Student: Which surface of the archaeal enzyme GTP-dependent dephospho-CoA kinase does this small helical binder cover? I have the two sequences here.
Target: MFEKDLVLPSRLRREFKEPLGIELYDSDLESFSEETPLITVGDVVSLTFRRRGMRPDLSIYDGSTERREMTEFAQLVQDEPKDEAVNPAGTITAELADAVRRSIEGTGSGLLLVHGEEDLALLPCIILSPPGTRIVYGWPGKCMMLVTTDESIQMKATEMVARMEEIE
Starting binder: QSLRERVEELEERLEELYERLMREFEDERARRRFRFYYELMEYHFEQYGDSERALEWAIRMMERVIELFEEALEEAEEEQQ

The predicted pose of the binder on its target:
């Protein structure tokens, strides 16, 4: 799985925009345990955790605003060691998935800068993480979402990936 | 009775079902779907080992995947008649 680049067919875009996990608000972070693995996906979410003095085991971000300016998170971490991957919109590249896997396995830097879009990186994060991993991402126009990995959500993510198209 | 013995039992059943699915389904998308579930299990065994927590997860996951594979085979047999 993830040996080839995957492309999301346009017919599935709405379905893939449905949120996974539960709503997470800033007030919930006061009791957030640091004992289990933590991944953040997205610039705003990653900044939120850093500003509260937390350091996720992996933060995945693209570093660009809609105006193509450097985000506050990208500025904050610009001098920290980071891994990089190319991931065009609507794809999960093998390069992206490999970078996620290496970071989860502890051979990455804990920062993954995505050239393109990072939103679909949520799926390899769910699939490849050990059970009990917490993944926090932003749902546009609403709030942060929390996924705590287990067999159920990992099967759902695998099913979603299986419906994507493989390319060479 | 041990967690490891249960995992081995489920692995044997899962492998049997997987071989039947590959014989029954010619559609490459269906085959890839079943292969992805099989590879999910292999990846987690390789990466997270056989701790009690890892074995408990493996049992829960394999039981669900086996059910999914059994349902797919049942549907395929019904369509042949």

Tutor: It covers a patch built mostly from one target helix, running from Glu151 to Arg163, and the acidic residues just after it, Glu165 and Glu166. Target Met1 lies at one edge, and a loop containing Ser129, Pro130 and Pro131 at another. The patch mixes exposed acids with nonpolar spots such as Val161 and Ala162. The binder meets it with helix 2, which carries Arg32, Arg33, Phe36, Tyr37 and Tyr43, and helix 3, which carries Trp57, Arg60, Met61 and Arg64. Every structure and every verdict on binding here is computed; none comes from an experiment.

Student: Let's begin with a triple variant: arginine 32 to glutamate and arginine 35 to tyrosine on helix 2, plus arginine 64 to glutamine on helix 3. Does the binder now bind the target more or less avidly?

Tutor: Far less avidly, by prediction, so the starting design remains the incumbent. There, Arg32 forms a salt bridge with target Glu166 and hydrogen-bonds to the backbone of Ala162 and Met164. Arg35 only grazes Glu166, while Arg64 lies against Glu151, Ser152 and Met155. The model can't place any of the three new side chains dependably. A glutamate at 32 would probably be repelled by Glu166, but the mutations came together, so none can be singled out.

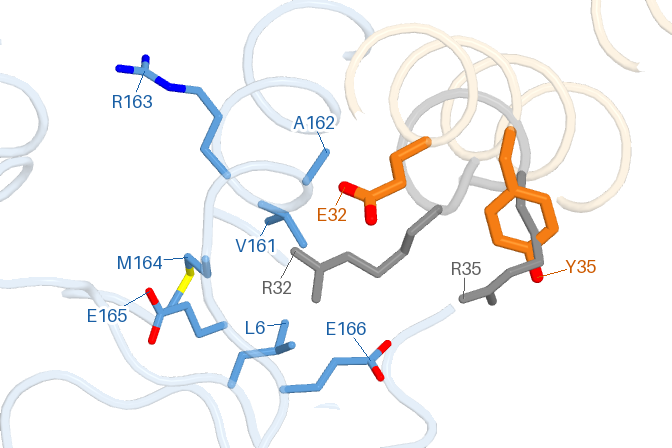
Arginine 32 to glutamate and arginine 35 to tyrosine, with the old side chains gray, the new ones orange and target residues including Ala162, Met164 and Glu166 blue. Dashes in these pictures mark polar contacts in a single prediction; some don't hold up in repeat predictions, and the text doesn't count them.

Student: On helix 3, does arginine 60 to leucine confer improved recognition of the target?

Tutor: No; predicted recognition is essentially unaffected, and the mutation isn't carried forward. Arg60 forms a salt bridge with target Glu151 and also packs against it. Leu60 keeps the packing but, having no charge, loses the salt bridge. That charge pairing seems to contribute little here.

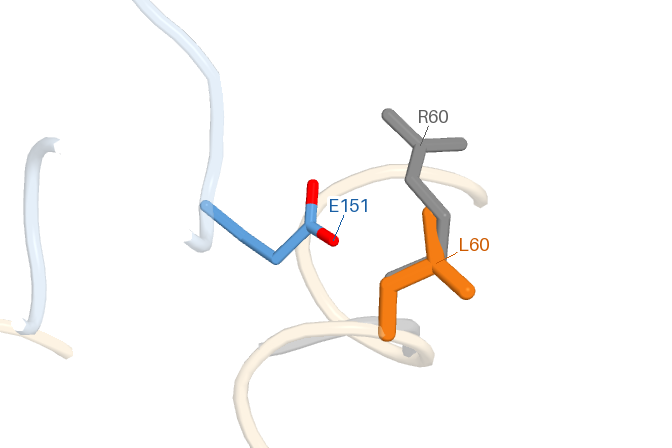
Arginine 60 to leucine, beside target Glu151.

Student: Would the tryptophan 57 to leucine variant, also on helix 3, bind the target less well than the incumbent?

Tutor: Yes, much less well, according to the prediction, so Trp57 stays. It spans target Pro131, Glu151 and Gln154, with a hydrogen bond to Gln154. Leu57 reaches only Pro131. Elsewhere, Tyr37 loses its hydrogen bond to the backbone of Met155. Leucine is smaller and can't hydrogen-bond through its side chain, which plausibly explains much of the damage.

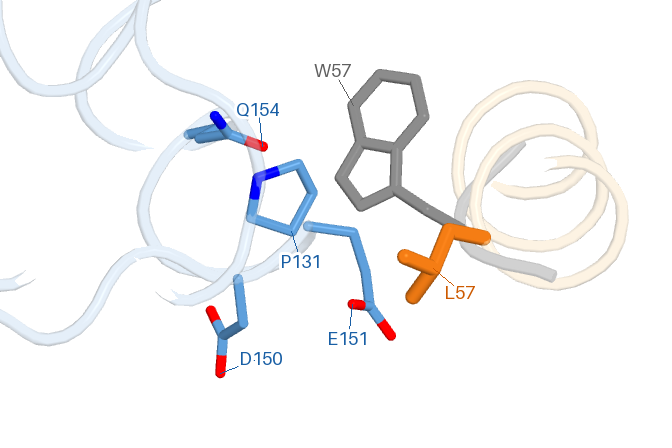
Tryptophan 57 to leucine, near target Pro131, Glu151 and Gln154.

Student: On helix 2, does glutamate 39 to tyrosine weaken binding?

Tutor: Yes, it does, and the predicted loss is large; the incumbent is unchanged. Glu39 hydrogen-bonds to the backbone of target Met1. The model finds no reliable position for Tyr39, so there are no new contacts to compare. Tyrosine is bulkier and lacks glutamate's negative charge, and either difference could matter.

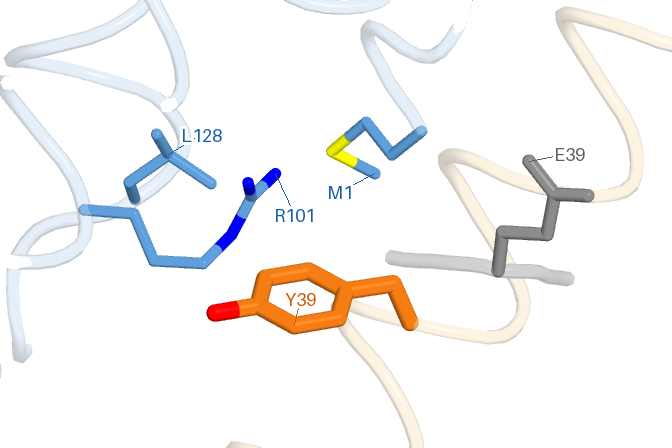
Glutamate 39 to tyrosine, near target Met1, Arg101 and Leu128.

Student: Then sort glutamate 39 to arginine into one of three bins: stronger binder, weaker binder, or no change.

Tutor: Weaker binder, again by a wide predicted margin, so Glu39 is kept. The same hydrogen bond to Met1's backbone is at stake, and Arg39 can't be placed with confidence either. Arginine reverses the charge. Since neutral tyrosine also fails in the prediction, losing the negative charge may be the common problem.

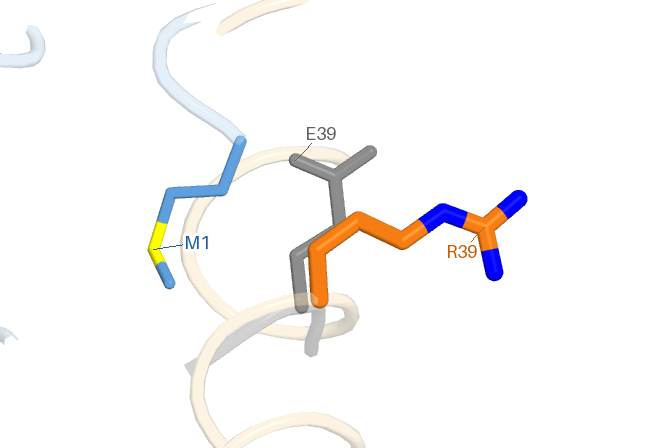
Glutamate 39 to arginine, near target Met1.

Student: After phenylalanine 36 to leucine, in the middle of helix 2, does the binder bind the target more or less avidly?

Tutor: More avidly, the model predicts, and this variant becomes the new incumbent. Phe36 packs on target Met1, Val161 and Ala162, and Leu36 touches the same three. Around it, Arg32 gains a hydrogen bond to Val161's backbone and packing on Ala162, while Glu39 now packs on Met1. Perhaps the smaller nonpolar side chain still fills this greasy spot while letting its neighbors settle closer.

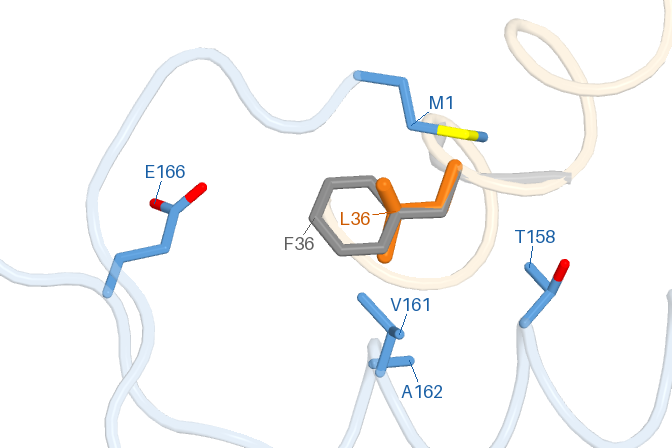
Phenylalanine 36 to leucine, near target Met1, Val161 and Ala162.

Student: Does tyrosine 48 to glutamine, in the loop between helices 2 and 3, confer improved recognition of the target?

Tutor: No; recognition is predicted to stay about the same, so the incumbent keeps Tyr48. That tyrosine hydrogen-bonds to Leu128's backbone and packs on Ser129 and Pro130. Gln48 gives up all of this and rests on Pro131 instead. This loop position seems tolerant, with no strong need for an aromatic ring.

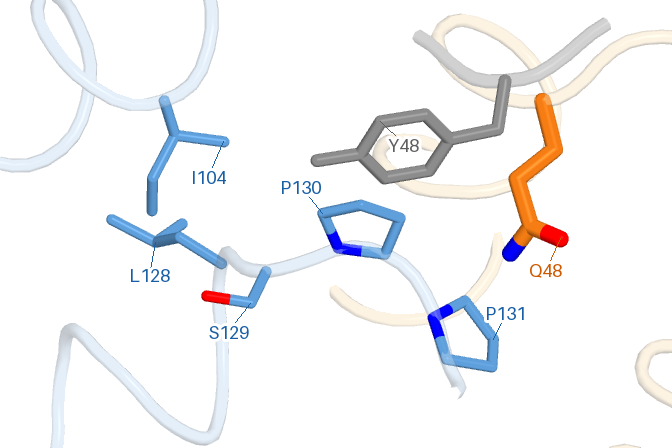
Tyrosine 48 to glutamine, near target Leu128, Ser129, Pro130 and Pro131.

Student: Now three mutations on helix 2: tyrosine 37 to glutamate, histidine 44 to glycine and glutamine 47 to tyrosine. Would this variant bind the target less well than the incumbent?

Tutor: Yes, far less well in the prediction, and none of the three is adopted. Tyr37 packs on target Met155 and Thr158, and hydrogen-bonds to Glu159 and to Met155's backbone. His44 hydrogen-bonds to Ile127's backbone, and Gln47 packs on Glu105. The model offers no trustworthy placement for the replacements. Glu37 would put a negative charge near Glu159, a likely clash of like charges, though the blame can't be divided among the three.

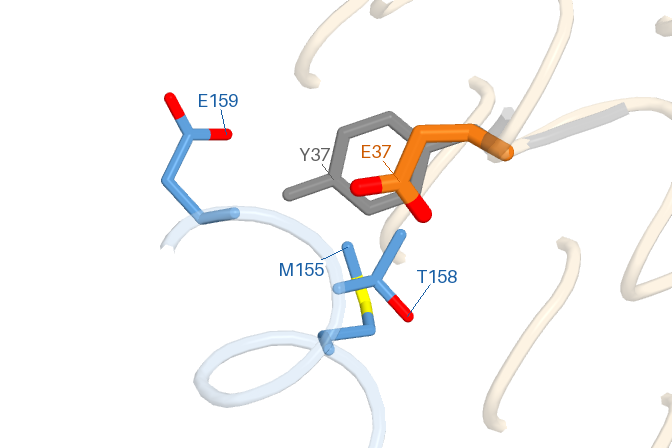
Tyrosine 37 to glutamate, with the variant laid onto the earlier design's pose, near target Met155, Thr158 and Glu159.

Student: Back to position 39: does glutamate 39 to aspartate weaken binding?

Tutor: No, predicted binding looks unaffected, and Glu39 stays in the incumbent. Asp39 still packs on target Met1 but loses the hydrogen bond to its backbone, and Leu36 also lets go of Met1. Aspartate is shorter yet keeps the negative charge, which fits the idea that charge matters more here than that one hydrogen bond.

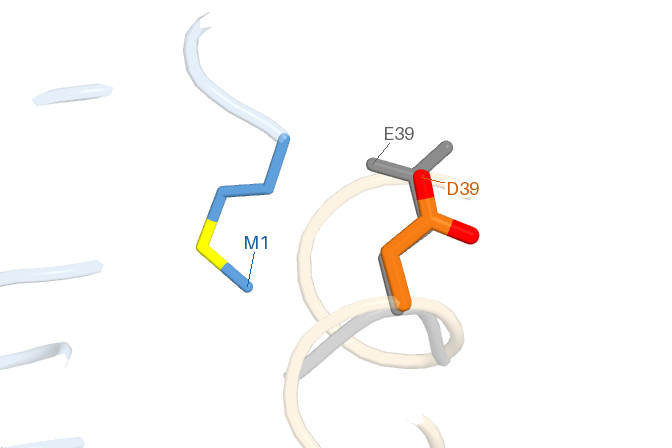
Glutamate 39 to aspartate, near target Met1.

Student: Sort glutamine 47 to alanine, near the end of helix 2, into stronger binder, weaker binder, or no change.

Tutor: No change, as far as the model can tell, so the mutation is left out. Gln47 packs on target Glu105, whereas the much smaller Ala47 only just reaches it. That contact apparently adds little to predicted binding.

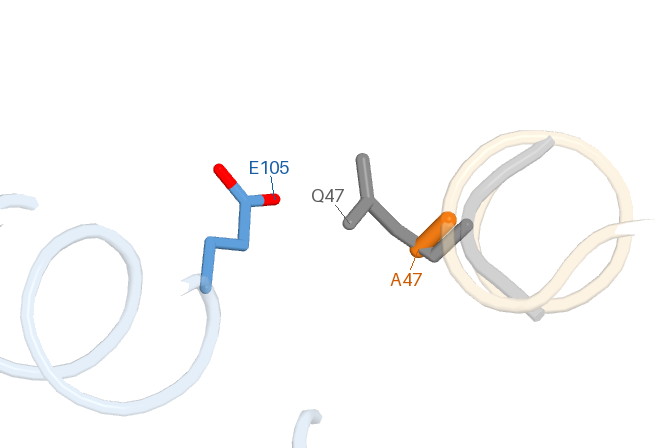
Glutamine 47 to alanine, near target Glu105.

Student: Next, tyrosine 37 to methionine on helix 2, with glutamate 56 to aspartate and tryptophan 57 to tyrosine on helix 3. Does the binder bind more or less avidly?

Tutor: Apparently neither; predicted binding is about level, and the incumbent stands. Met37 loses Tyr37's hydrogen bonds but still packs on target Met155, Thr158 and Glu159. Position 56 has no steady contact before or after. Tyr57 keeps the Pro131 packing and the Gln154 hydrogen bond, and adds contacts with Asp150 and Glu151. Tyrosine, like tryptophan, is aromatic and can hydrogen-bond, which may be why it copes. Still, gains and losses could be canceling out within the trio.

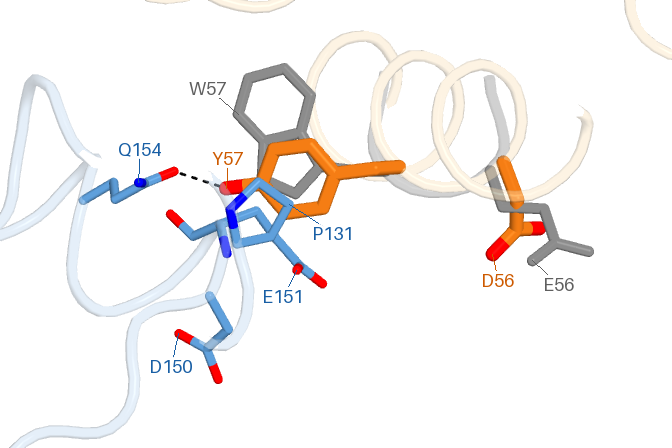
Tryptophan 57 to tyrosine and glutamate 56 to aspartate, near target Pro131, Asp150, Glu151 and Gln154.

Student: Does combining arginine 33 to lysine on helix 2 with arginine 60 to glutamine and arginine 64 to lysine on helix 3 confer improved recognition?

Tutor: No, recognition is predicted to worsen, so all three arginines remain. Arg33 forms a salt bridge with target Glu159 and packs on Ala162; Lys33 keeps only the Ala162 contact. Gln60 still packs on Glu151 without the salt bridge, and Lys64 touches Glu151 as well as Met155. Losing the pairing with Glu159 is a reasonable suspect, but the variant doesn't isolate it.

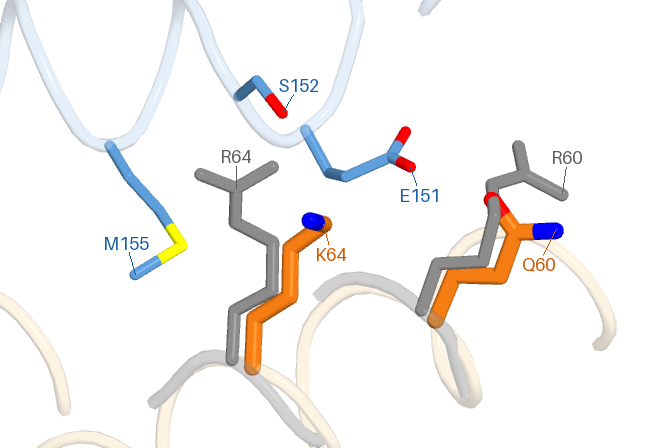
Arginine 64 to lysine and arginine 60 to glutamine, near target Glu151, Ser152 and Met155.

Student: Consider arginine 32 to phenylalanine on helix 2, tyrosine 48 to glutamine in the loop and alanine 54 to phenylalanine on helix 3. Would this variant bind less well than the incumbent?

Tutor: No, it is predicted to bind better, and all three mutations are carried into the new incumbent. Arg32 gives up its salt bridge with target Glu166 and its backbone hydrogen bonds; Phe32 packs on Leu6, Ala162 and Glu166 instead. Nearby, Arg35 now forms a salt bridge with Glu166, and Arg29 hydrogen-bonds to Ala162's backbone. Gln48 packs on Pro130, while Phe54 makes no steady target contact. A large nonpolar side chain plausibly suits Leu6 and Ala162. Glutamine 48 made no difference alone, but phenylalanine 32 and phenylalanine 54 haven't been separated.

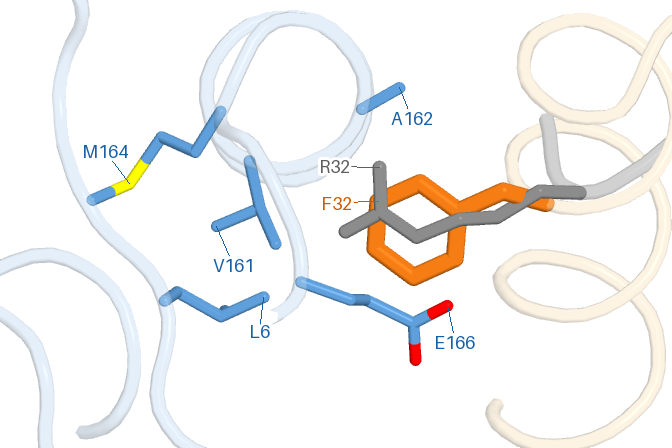
Arginine 32 to phenylalanine, near target Leu6, Ala162 and Glu166.

Student: Still on helix 2, do arginine 35 to lysine, leucine 40 to valine and histidine 44 to methionine together weaken binding?

Tutor: Yes, they do, in the model's estimate, and the incumbent is retained. Lys35 loses the salt bridge to target Glu166. Val40 keeps Leu40's packing on Met1 and Ile127. Met44 gives up His44's hydrogen bond to Ile127's backbone and its packing on Leu128, touching Gln154 instead. The lost polar contacts at 35 and 44 may both contribute; the trio can't tell us which matters more.

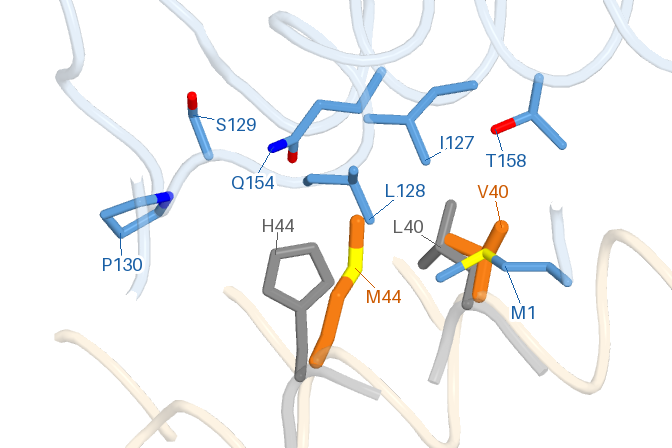
Leucine 40 to valine and histidine 44 to methionine, near target Met1, Ile127, Leu128 and Gln154.

Student: Sort this combination: arginine 33 to phenylalanine and glutamate 39 to leucine on helix 2, with arginine 64 to lysine on helix 3. Stronger binder, weaker binder, or no change?

Tutor: Weaker binder, by prediction, so none is kept. Phe33 still packs on target Ala162 but loses the salt bridge with Glu159. Leu39 still packs on Met1, without the negative charge. Lys64 trades Ser152 for Glu151 and holds on to Met155. Loss of charge at 33 or 39 could explain the drop, though the two remain entangled.

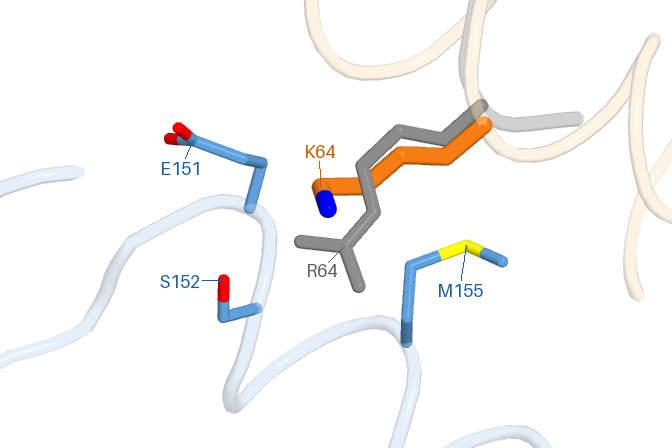
Arginine 64 to lysine, near target Glu151, Ser152 and Met155.

Student: With phenylalanine 32 to leucine and histidine 44 to lysine on helix 2, and methionine 61 to leucine on helix 3, does the binder bind more or less avidly?

Tutor: Far less avidly, the prediction says, and the incumbent holds. Leu32 keeps contact with target Glu166 but loses Leu6 and Ala162. Lys44 still hydrogen-bonds to Ile127's backbone and adds Ser129's, while Leu61 keeps Met61's contacts with Glu151 and Met155. The smaller side chain at 32 covers less nonpolar surface, a possible cause, but this variant can't prove it.

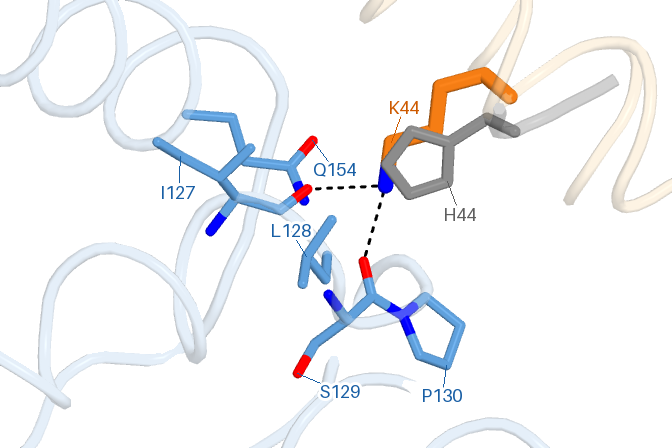
Histidine 44 to lysine, near target Ile127, Leu128 and Ser129.

Student: Does joining glutamate 39 to aspartate on helix 2, glutamine 48 to leucine in the loop and methionine 61 to phenylalanine on helix 3 confer improved recognition?

Tutor: No, predicted recognition worsens, and the incumbent is unchanged. Asp39 has only a faint contact with target Met1. Leu48 packs on Pro130 and Pro131, and Phe61 touches Glu151 and Met155 just as Met61 does. These contacts don't explain the decline.

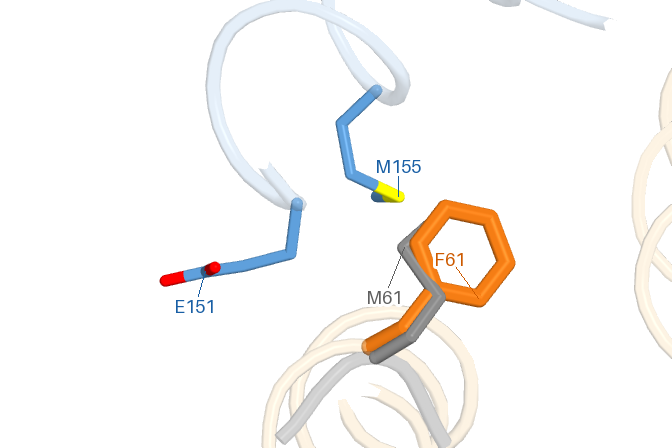
Methionine 61 to phenylalanine, near target Glu151 and Met155.

Student: So which design comes out on top, and what does this target want from a binder?

Tutor: The best predicted design is the incumbent with phenylalanine 32, leucine 36, glutamine 48 and phenylalanine 54.
Final binder: QSLRERVEELEERLEELYERLMREFEDERARFRFRLYYELMEYHFEQQGDSERFLEWAIRMMERVIELFEEALEEAEEEQQ

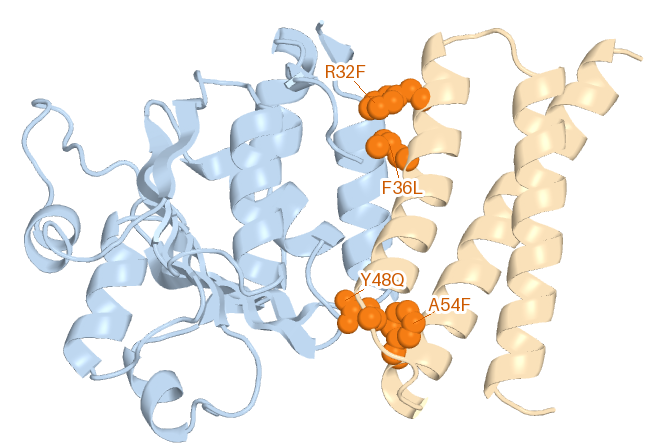
The whole final complex, with the target pale blue, the binder pale orange and the side chains that differ from the start shown as orange spheres.

Tutor: On helix 2, the predictions favor nonpolar side chains facing target Val161 and Ala162: leucine at 36, and probably phenylalanine at 32, though its benefit was never separated from phenylalanine 54. Avoid an acid at 32, beside Glu166. Arginines at 33 and 35 look worth keeping for Glu159 and Glu166, but they were changed only in groups. Position 39 favors an acid: aspartate alone is tolerated, while tyrosine and arginine are predicted to be very costly. At 37, tyrosine or methionine appears workable and glutamate risky. Histidine 44 is the cautious choice, since every group that replaced it fared worse.

On helix 3, position 57 wants an aromatic side chain that can also hydrogen-bond to Gln154; leucine is a poor substitute. Arginine 60 can become leucine with little predicted cost, and positions 47 and 48 also tolerate single changes. At 61 and 64, the grouped mutations leave the preference open. Overall, the predictions favor nonpolar packing at the center, positive charges near the target's acids, and care about introducing negative charge there.